# Nanobody substitutions against a Burkholderiaceae carrier domain-containing protein

The target was a carrier domain-containing protein from Burkholderiaceae, possibly a single domain of it.

Target sequence: MKADLRSIISETACLDVPVASLSDTDDLYAVGLSSLGTIRVMLAIEEALGIEIPAELITFDLFQSIESLARMLASLKQDRRTECAPFAAMQRRE

Starting nanobody, numbered sequentially rather than by an antibody scheme: QVQLQESGGGLVQAGGSLRLSCTTSGFTSNRRPISWFRQAPGEEREFVGEIRPLLDTTRYADSVKGRFTISRDNAKNTFYLQMNSLKTEDTAVYYCARLVRPTYDPSNPEYYDPWGQGTQVTVSS

A model of the two together, with the target as the first chain:
Amino acid sequence: MKADLRSIISETACLDVPVASLSDTDDLYAVGLSSLGTIRVMLAIEEALGIEIPAELITFDLFQSIESLARMLASLKQDRRTECAPFAAMQRRE
Amino acid sequence: QVQLQESGGGLVQAGGSLRLSCTTSGFTSNRRPISWFRQAPGEEREFVGEIRPLLDTTRYADSVKGRFTISRDNAKNTFYLQMNSLKTEDTAVYYCARLVRPTYDPSNPEYYDPWGQGTQVTVSS
């Protein structure tokens, strides 16, 4: 997951530093991630996912770090495994 | 420009195991989902299973769950189908294919391009 994210960011985000120099929590905006860069990263992630990212997950904070992107993917991984079944936690509350 | 090649097929006795490989080649890194399909003579291609590498998730057809496992070798641009506890009904040509259309339902062959040439698996009783 994170290795693939680092590869995508390296190919698309046009950061001011090599991705290899970044920790998972380093602020990507602080090292040159632009608005266009976020669009390019998002499209590459969707291509690799094979699904569209739900619009409610696409926030400014999503692109803040490799770690924030990985947390979003972990949430999609959970939803995908229960895709054909009801959401247990949400179904308890109407 | 992206090409897929299956290998590892052959003759195996029922109850045996076999590992198929799907080697990818192309200019870009191979992060897209890959699926295995199979086709027996006179039948349509049947979904076997998928891997979505970015999510590190797999999904299988009910007929192969618990017996087949899909994996990826990050270093070799290669995907594997490990087939255990083989049955005569598993006899087919096995294909790997790359997902090109977004979908939550991986079972539709129309969503895939390119396809490999296929590798024959024959399970004898």
């Amino acid at each position: 997951m994170k290795a693939d994210l680092r590869s995508i960011i390296s190919e698309t985000a046009c950061l001011d530093v090599p991705v290899a120099s970044l920790s998972d929590t380093d602020d990507l905006y602080a090292v040159g991630l632009s608005s266009l860069g976020t669009i390019r990263v998002m499209l590459a992630i969707e291509e690799a996912l094979g699904i569209e990212i739900p619009a409610e997950l696409i926030t400014f904070d999503l692109f803040q770090s490799i770690e924030s992107l990985a947390r979003m993917l972990a949430s999609l991984k959970q939803d995908r495994r229960t895709e054909c079944a009801p959401f247990a936690a949400m179904q308890r509350r109407e | 420009q992206v090409q897929l090649q299956e290998s590892g097929g052959g003759l195996v006795q029922a109850g045996g195991s076999l590992r198929l490989s799907c080697t990818t080649s192309g200019f870009t890194s191979n992060r897209r989902p890959i699926s295995w399909f199979r086709q027996a003579p006179g039948e349509e291609r049947e979904f076997v299973g998928e891997i979505r590498p970015l999510l590190d998730t797999t999904r299988y057809a009910d007929s192969v769950k618990g017996r087949f496992t899909i994996s990826r070798d990050n270093a070799k641009n290669t995907f594997y189908l490990q087939m255990n506890s083989l049955k005569t009904e598993d006899t087919a040509v096995y294909y790997c294919a790359r997902l090109v259309r977004p979908t939550y339902d991986p079972s539709n062959p129309e969503y895939y391009d390119p396809w490999g040439q296929g590798t024959q698996v024959t399970v004898s009783s």

All structures and binding changes here were computed predictions, not measurements.

## The three CDR loops

Round 1 made T103G in CDR3, where the threonine's backbone had hydrogen-bonded to the backbone of target G50. On this prediction, the substitution would weaken binding, so the starting nanobody remained the template, the best design so far. The variant could not be placed reliably on the target. Glycine can form the same bond, but its flexibility may have loosened the loop that presented it.

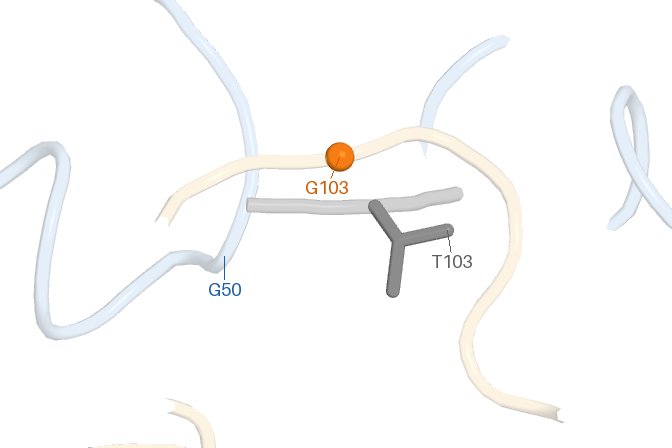
T103G beside target G50, with the old side chain in gray, the new in orange and target residues in blue. In every panel, a dashed line is a polar contact in that particular model; the text counts only contacts that most of the models share.

Round 2 combined L55V+Y104F. In CDR2, L55 had rested against target L49 and L73, while Y104 in CDR3 had touched target I51. The pair was a large predicted loss for binding and was dropped. No dependable pose emerged. A shorter aliphatic side chain, a missing hydroxyl or both could have been responsible.

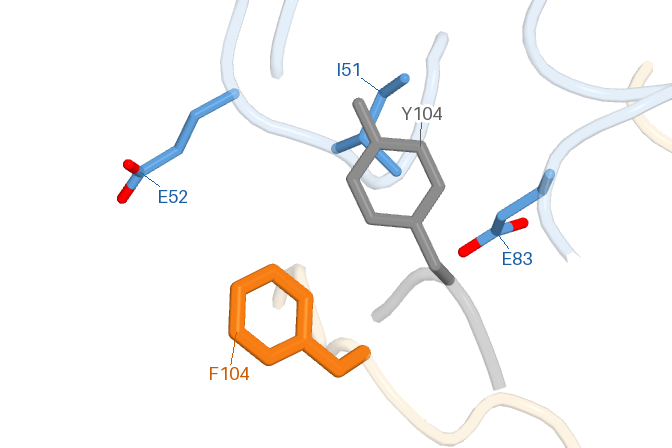
Y104F near target I51, E52 and E83, with the variant overlaid on the earlier pose.

Round 3 tested R31K+R59E. R31 in CDR1 had lain against target D4 and I8, with a hydrogen bond to S7 and a salt bridge to E11. R59 in CDR2 had only grazed target E83. Applied to the template, the pair was predicted to be highly detrimental and was discarded. The complex was too uncertain to show new contacts, and the two effects could not be separated.

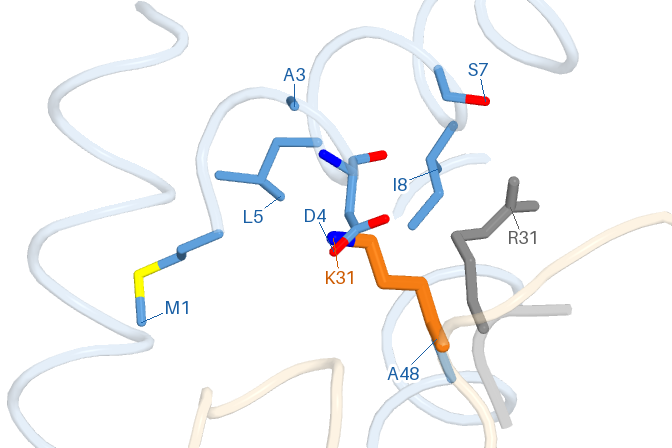
R31K near target D4, S7, I8 and A48, with the variant overlaid on the earlier pose.

## CDR1, CDR2 and the target's N-terminal helix

Round 4 made R31N alone, replacing the arginine that had reached target D4, S7, I8 and E11. By the prediction, this would strengthen binding, and the variant became the template. N31 sat against target D4 and A48, without the former hydrogen bond and salt bridge. A compact, neutral side chain may have fitted this spot better than a long, positive one.

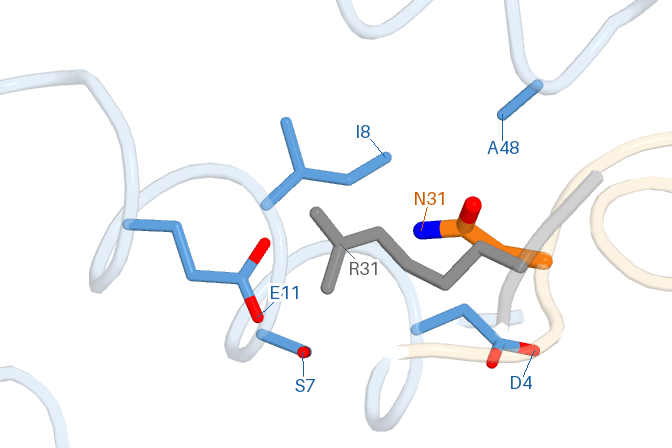
R31N among target D4, S7, I8, E11 and A48.

Round 5 introduced D56Y in CDR2, where the aspartate had made marginal contact with target K77. It was a computed loss for binding and was not kept. The tyrosine only brushed target M1, D4 and K77, and the salt bridge from binder framework residue R72 to target D4 disappeared. The ring may have disturbed that pairing while burying little surface in return.

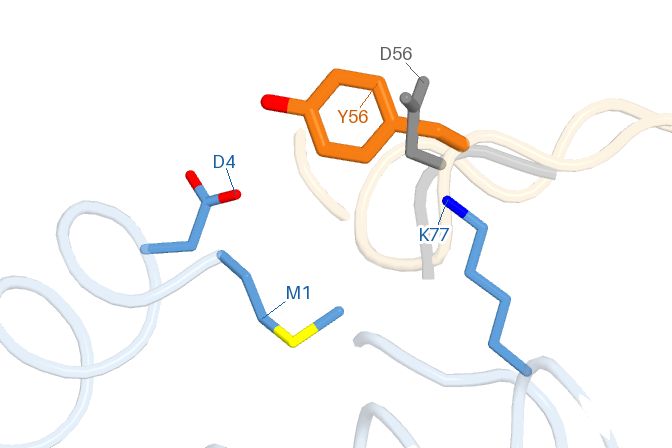
D56Y with target M1, D4 and K77.

Round 6 tried S29D in CDR1, at a serine that had skimmed target S7 and E11. It was predicted to be roughly neutral for binding, and the template stayed unchanged. The aspartate put a negative charge near target E11, a repulsion that water may have screened at the rim of the interface.

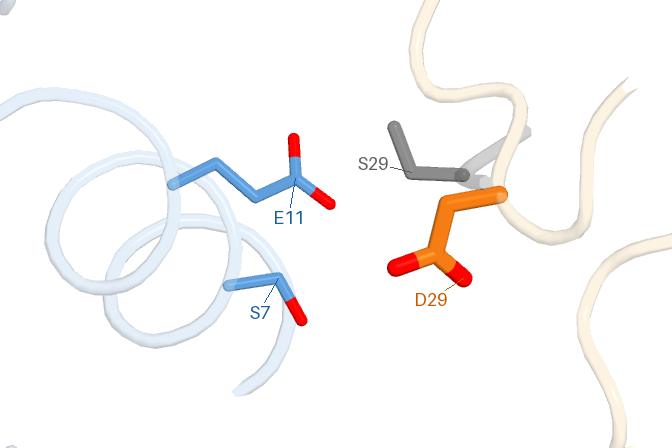
S29D next to target S7 and E11.

## CDR3, CDR1 and the surface around target G50

Round 7 made P102R in CDR3, where the template's proline had lain against target G50 and I51. As modelled, the substitution would make binding stronger, and it was carried forward. R102 retained those contacts, extended to target E46 and E52, and formed a salt bridge with E46. Binder R52 gained a hydrogen bond to the backbone of target L49, while binder Y104 lost one to the backbone of target E52. Arginine's reach and charge probably suited this acidic patch.

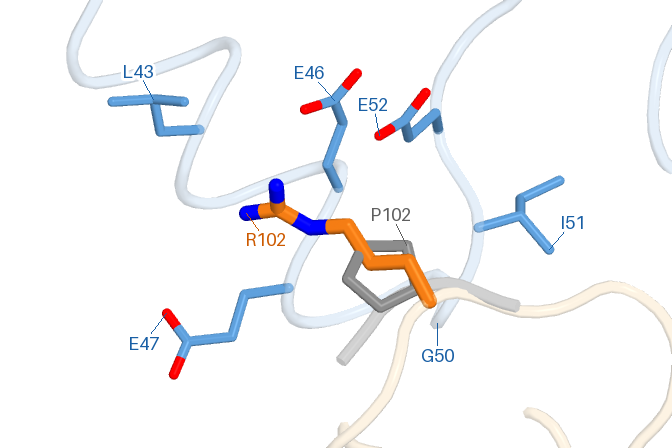
P102R with target E46, G50, I51 and E52.

Round 8 paired R32Y+Y104W. R32 in CDR1 had leaned on target E47 and formed a salt bridge with it, and Y104 had contacted target I51. The pair was a predicted gain for binding, and both entered the template. Y32 stayed against target E47 without the salt bridge, W104 spanned target I51 and R80, and binder N31 lost contact with target A48. A broad indole can cover both aliphatic and arginine side chains, though this round alone could not assign the benefit.

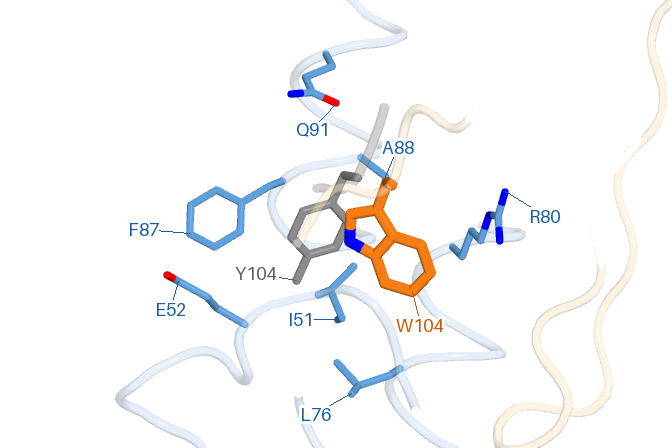
Y104W with target I51, L76, R80 and F87.

Round 9 applied the reversion Y32R to the tyrosine lying against target E47. It was predicted to be about neutral, so the template kept Y32. The salt bridge to target E47 returned, while binder N31 and P33 lost contact with target D4 and A48, respectively. Since restoring arginine changed so little, the previous gain most likely came from Y104W.

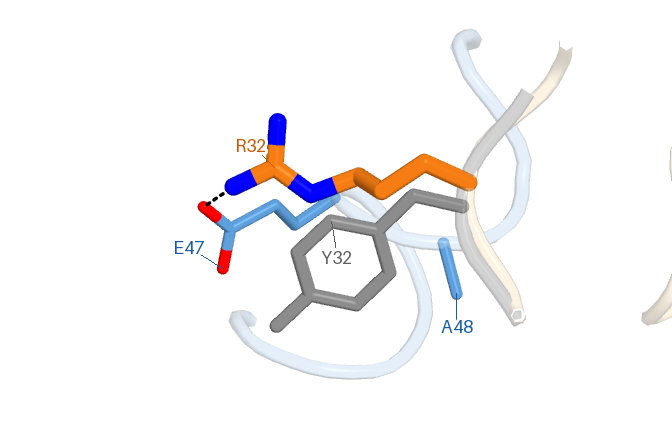
Y32R beside target E47 and A48.

Round 10 tested W104I, replacing the indole that had covered target I51 and R80. On this prediction, binding would be weaker, and tryptophan was retained. I104 touched target F87 instead. In the binder's CDR2, L54 gained contact with target I45, while L55 met target K77 and D56 formed a salt bridge to it. These additions apparently could not replace the broad ring, suggesting that hydrophobicity alone was insufficient at position 104.

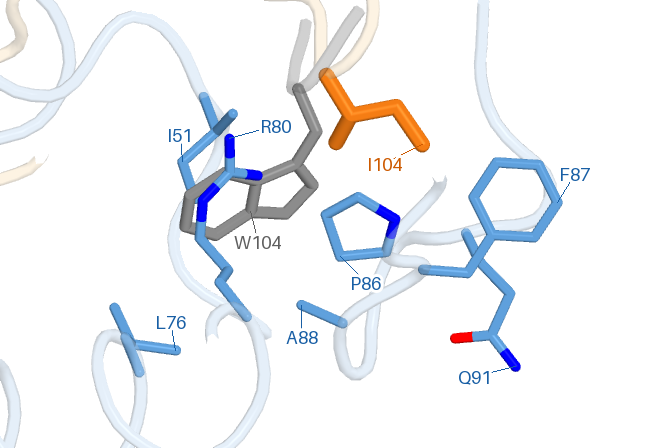
W104I among target I51, R80 and F87.

Round 11 made T28I in CDR1, where the threonine had hydrogen-bonded to target E11. It was essentially binding-neutral in the model and was not adopted. The isoleucine found no consistent partner on the target. The lost bond probably contributed little, as is common when water can substitute.

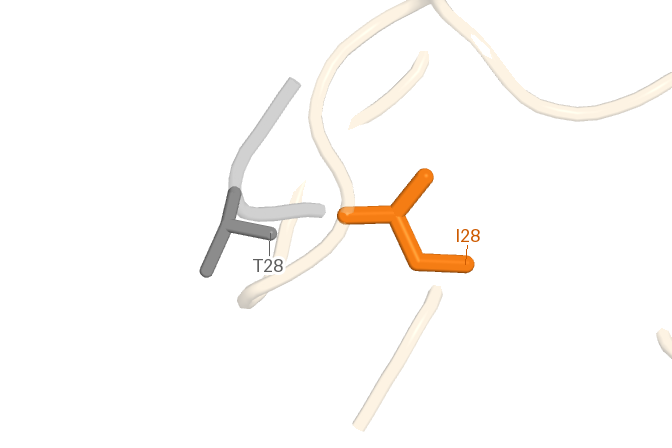
T28I, with the old binder overlaid on the new pose and no target residue close enough to draw.

Round 12 introduced W104K at the tryptophan resting on target I51 and R80. Applied to the template, it was predicted to be severely detrimental and was rejected. K104 held no stable contact with the target, although binder L55 gained a backbone hydrogen bond to target K77. Lysine lacked the flat surface of an indole, and its charge may also have been unwelcome near target R80.

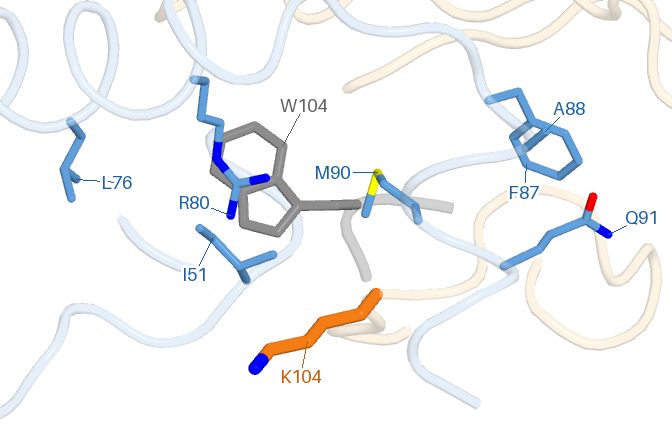
W104K with target I51, L76, R80 and F87.

## The hydrophobic patch at target L49 and its neighbours

Round 13 combined Y32K+L55M. Y32 had contacted target E47, and L55 had nestled against target L49 and L73. As computed, the pair would weaken binding, so the template stood. K32 still touched target E47, while M55 kept target L49 but traded L73 for L76 and K77. Binder D56 gained a backbone hydrogen bond to target K77, and binder N31 lost contact with target D4. Methionine may have fitted the patch less well, but a cost from K32 could not be excluded.

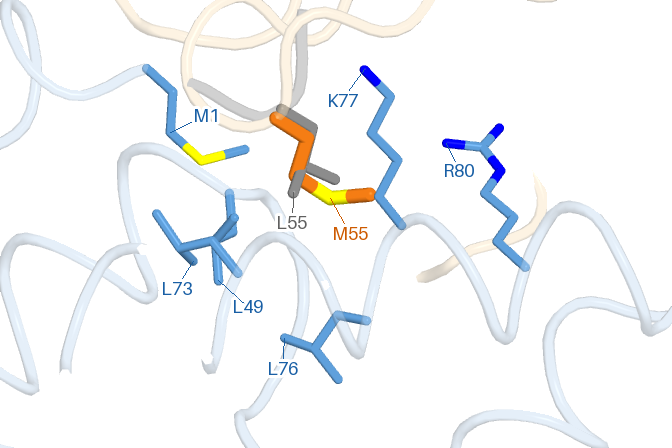
L55M with target L49, L73, L76 and K77.

Round 14 made L55V alone, shortening the side chain that had met target L49 and L73. It was a predicted loss for binding, and leucine stayed. V55 kept both partners and added a backbone hydrogen bond to target K77, so the contacts did not explain the result. The shorter, beta-branched valine may have filled the space less snugly.

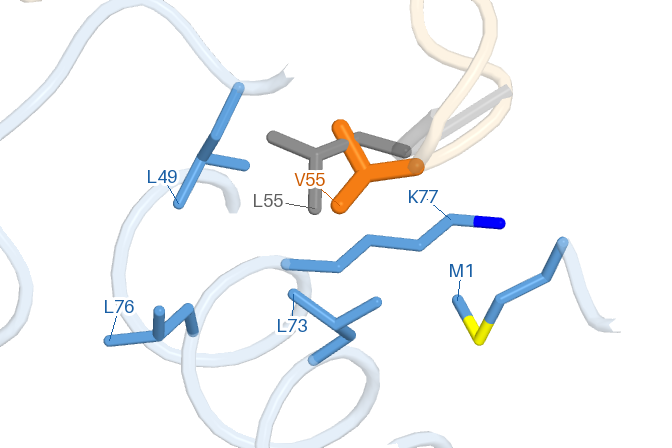
L55V against target L49, L73 and K77.

Round 15 tested R102P+W104N in CDR3. R102 had run along target E46, G50, I51 and E52, with a salt bridge to E46, and W104 had covered target I51 and R80. The pair was predicted to be strongly detrimental and was set aside. P102 retained only target I51, and N104 scarcely reached target I51 and M90. Binder R52 and L55 picked up target R80 and K77, respectively. Losing both the salt bridge and the aromatic surface was the likely cause, in unknown proportions.

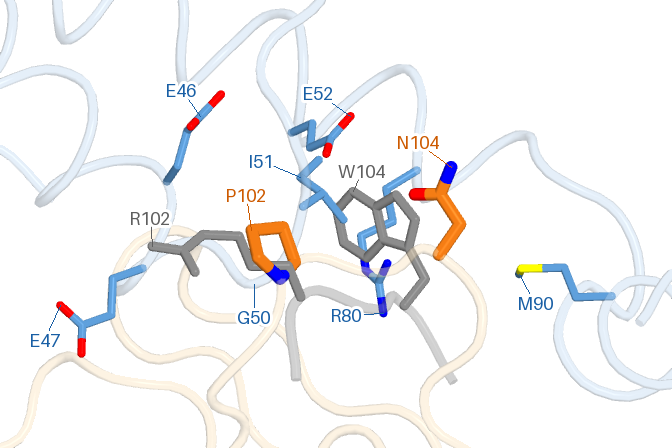
R102P+W104N with target E46, G50, I51, E52, R80 and M90.

Round 16 made Y32F+R101E. Y32 had rested on target E47, and R101 in CDR3 had lightly touched target G50. On this prediction, binding would be little different, and neither substitution was kept. F32 made only glancing contact with target A48, as did E101 with target G50. Unless their effects cancelled, neither the hydroxyl at 32 nor the charge at 101 mattered much.

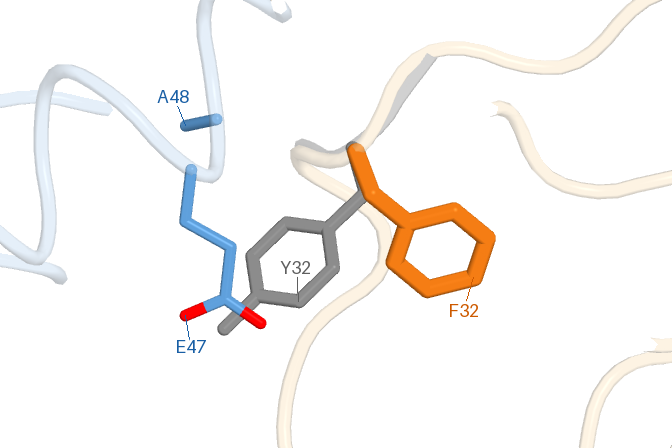
Y32F near target E47 and A48.

Round 17 combined L55T+R101I, changing the leucine that had sat against target L49 and L73 and the arginine that had grazed target G50. The pair was a large computed loss for binding, leaving the template in place. No trustworthy pose was obtained. Given the valine result, a short, polar threonine on the hydrophobic patch seemed the likelier cause, though R101I was not tested alone.

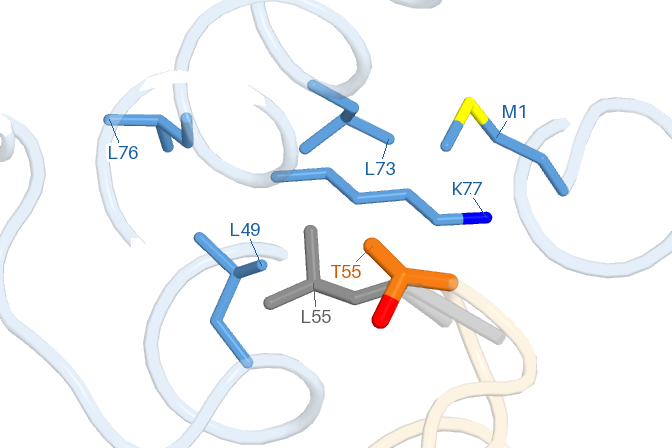
L55T near target L49, L73 and L76, with the variant overlaid on the earlier pose.

## The whole interface

The best design carried R31N+R32Y+P102R+Y104W. It was predicted to bind far better than the starting nanobody, with moderate confidence in the modelled interface.

Final sequence: QVQLQESGGGLVQAGGSLRLSCTTSGFTSNNYPISWFRQAPGEEREFVGEIRPLLDTTRYADSVKGRFTISRDNAKNTFYLQMNSLKTEDTAVYYCARLVRRTWDPSNPEYYDPWGQGTQVTVSS

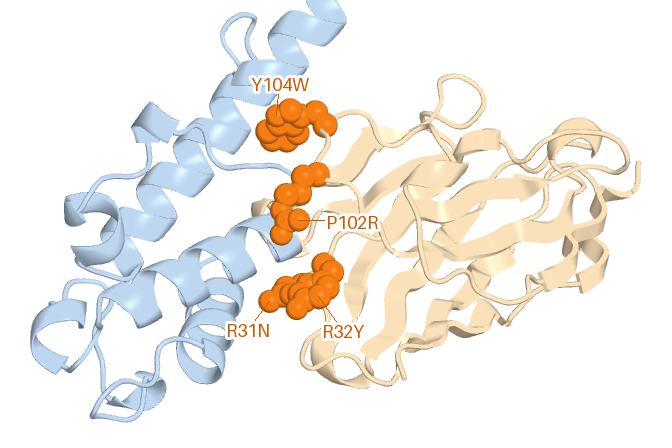
The final complex, with the target in pale blue, the binder in pale orange and the side chains that differ from the start as orange spheres.

The predictions favored a binder that gripped the target's E46 to E52 stretch and the neighbouring helix bearing L73, K77 and R80. In CDR3, they preferred arginine at 102, reaching target E46, and tryptophan at 104, across target I51 and R80. Between them, binder T103 paired its backbone with target G50. In CDR2, they favored leucine at 55 against target L49 and L73. Binder L54 shared that patch and binder R72 paired with target D4, although neither was varied.

In CDR1, compact asparagine was preferred to arginine at 31. Binder positions 28 and 29 tolerated the changes tried, and tyrosine and arginine served about equally at 32, so not every hydrogen bond or salt bridge improved predicted binding.

The predictions argued against glycine at binder position 103, isoleucine and especially lysine at 104, tyrosine at 56 and valine at 55. Methionine and threonine at 55 also looked unfavorable, though each was seen only alongside another substitution.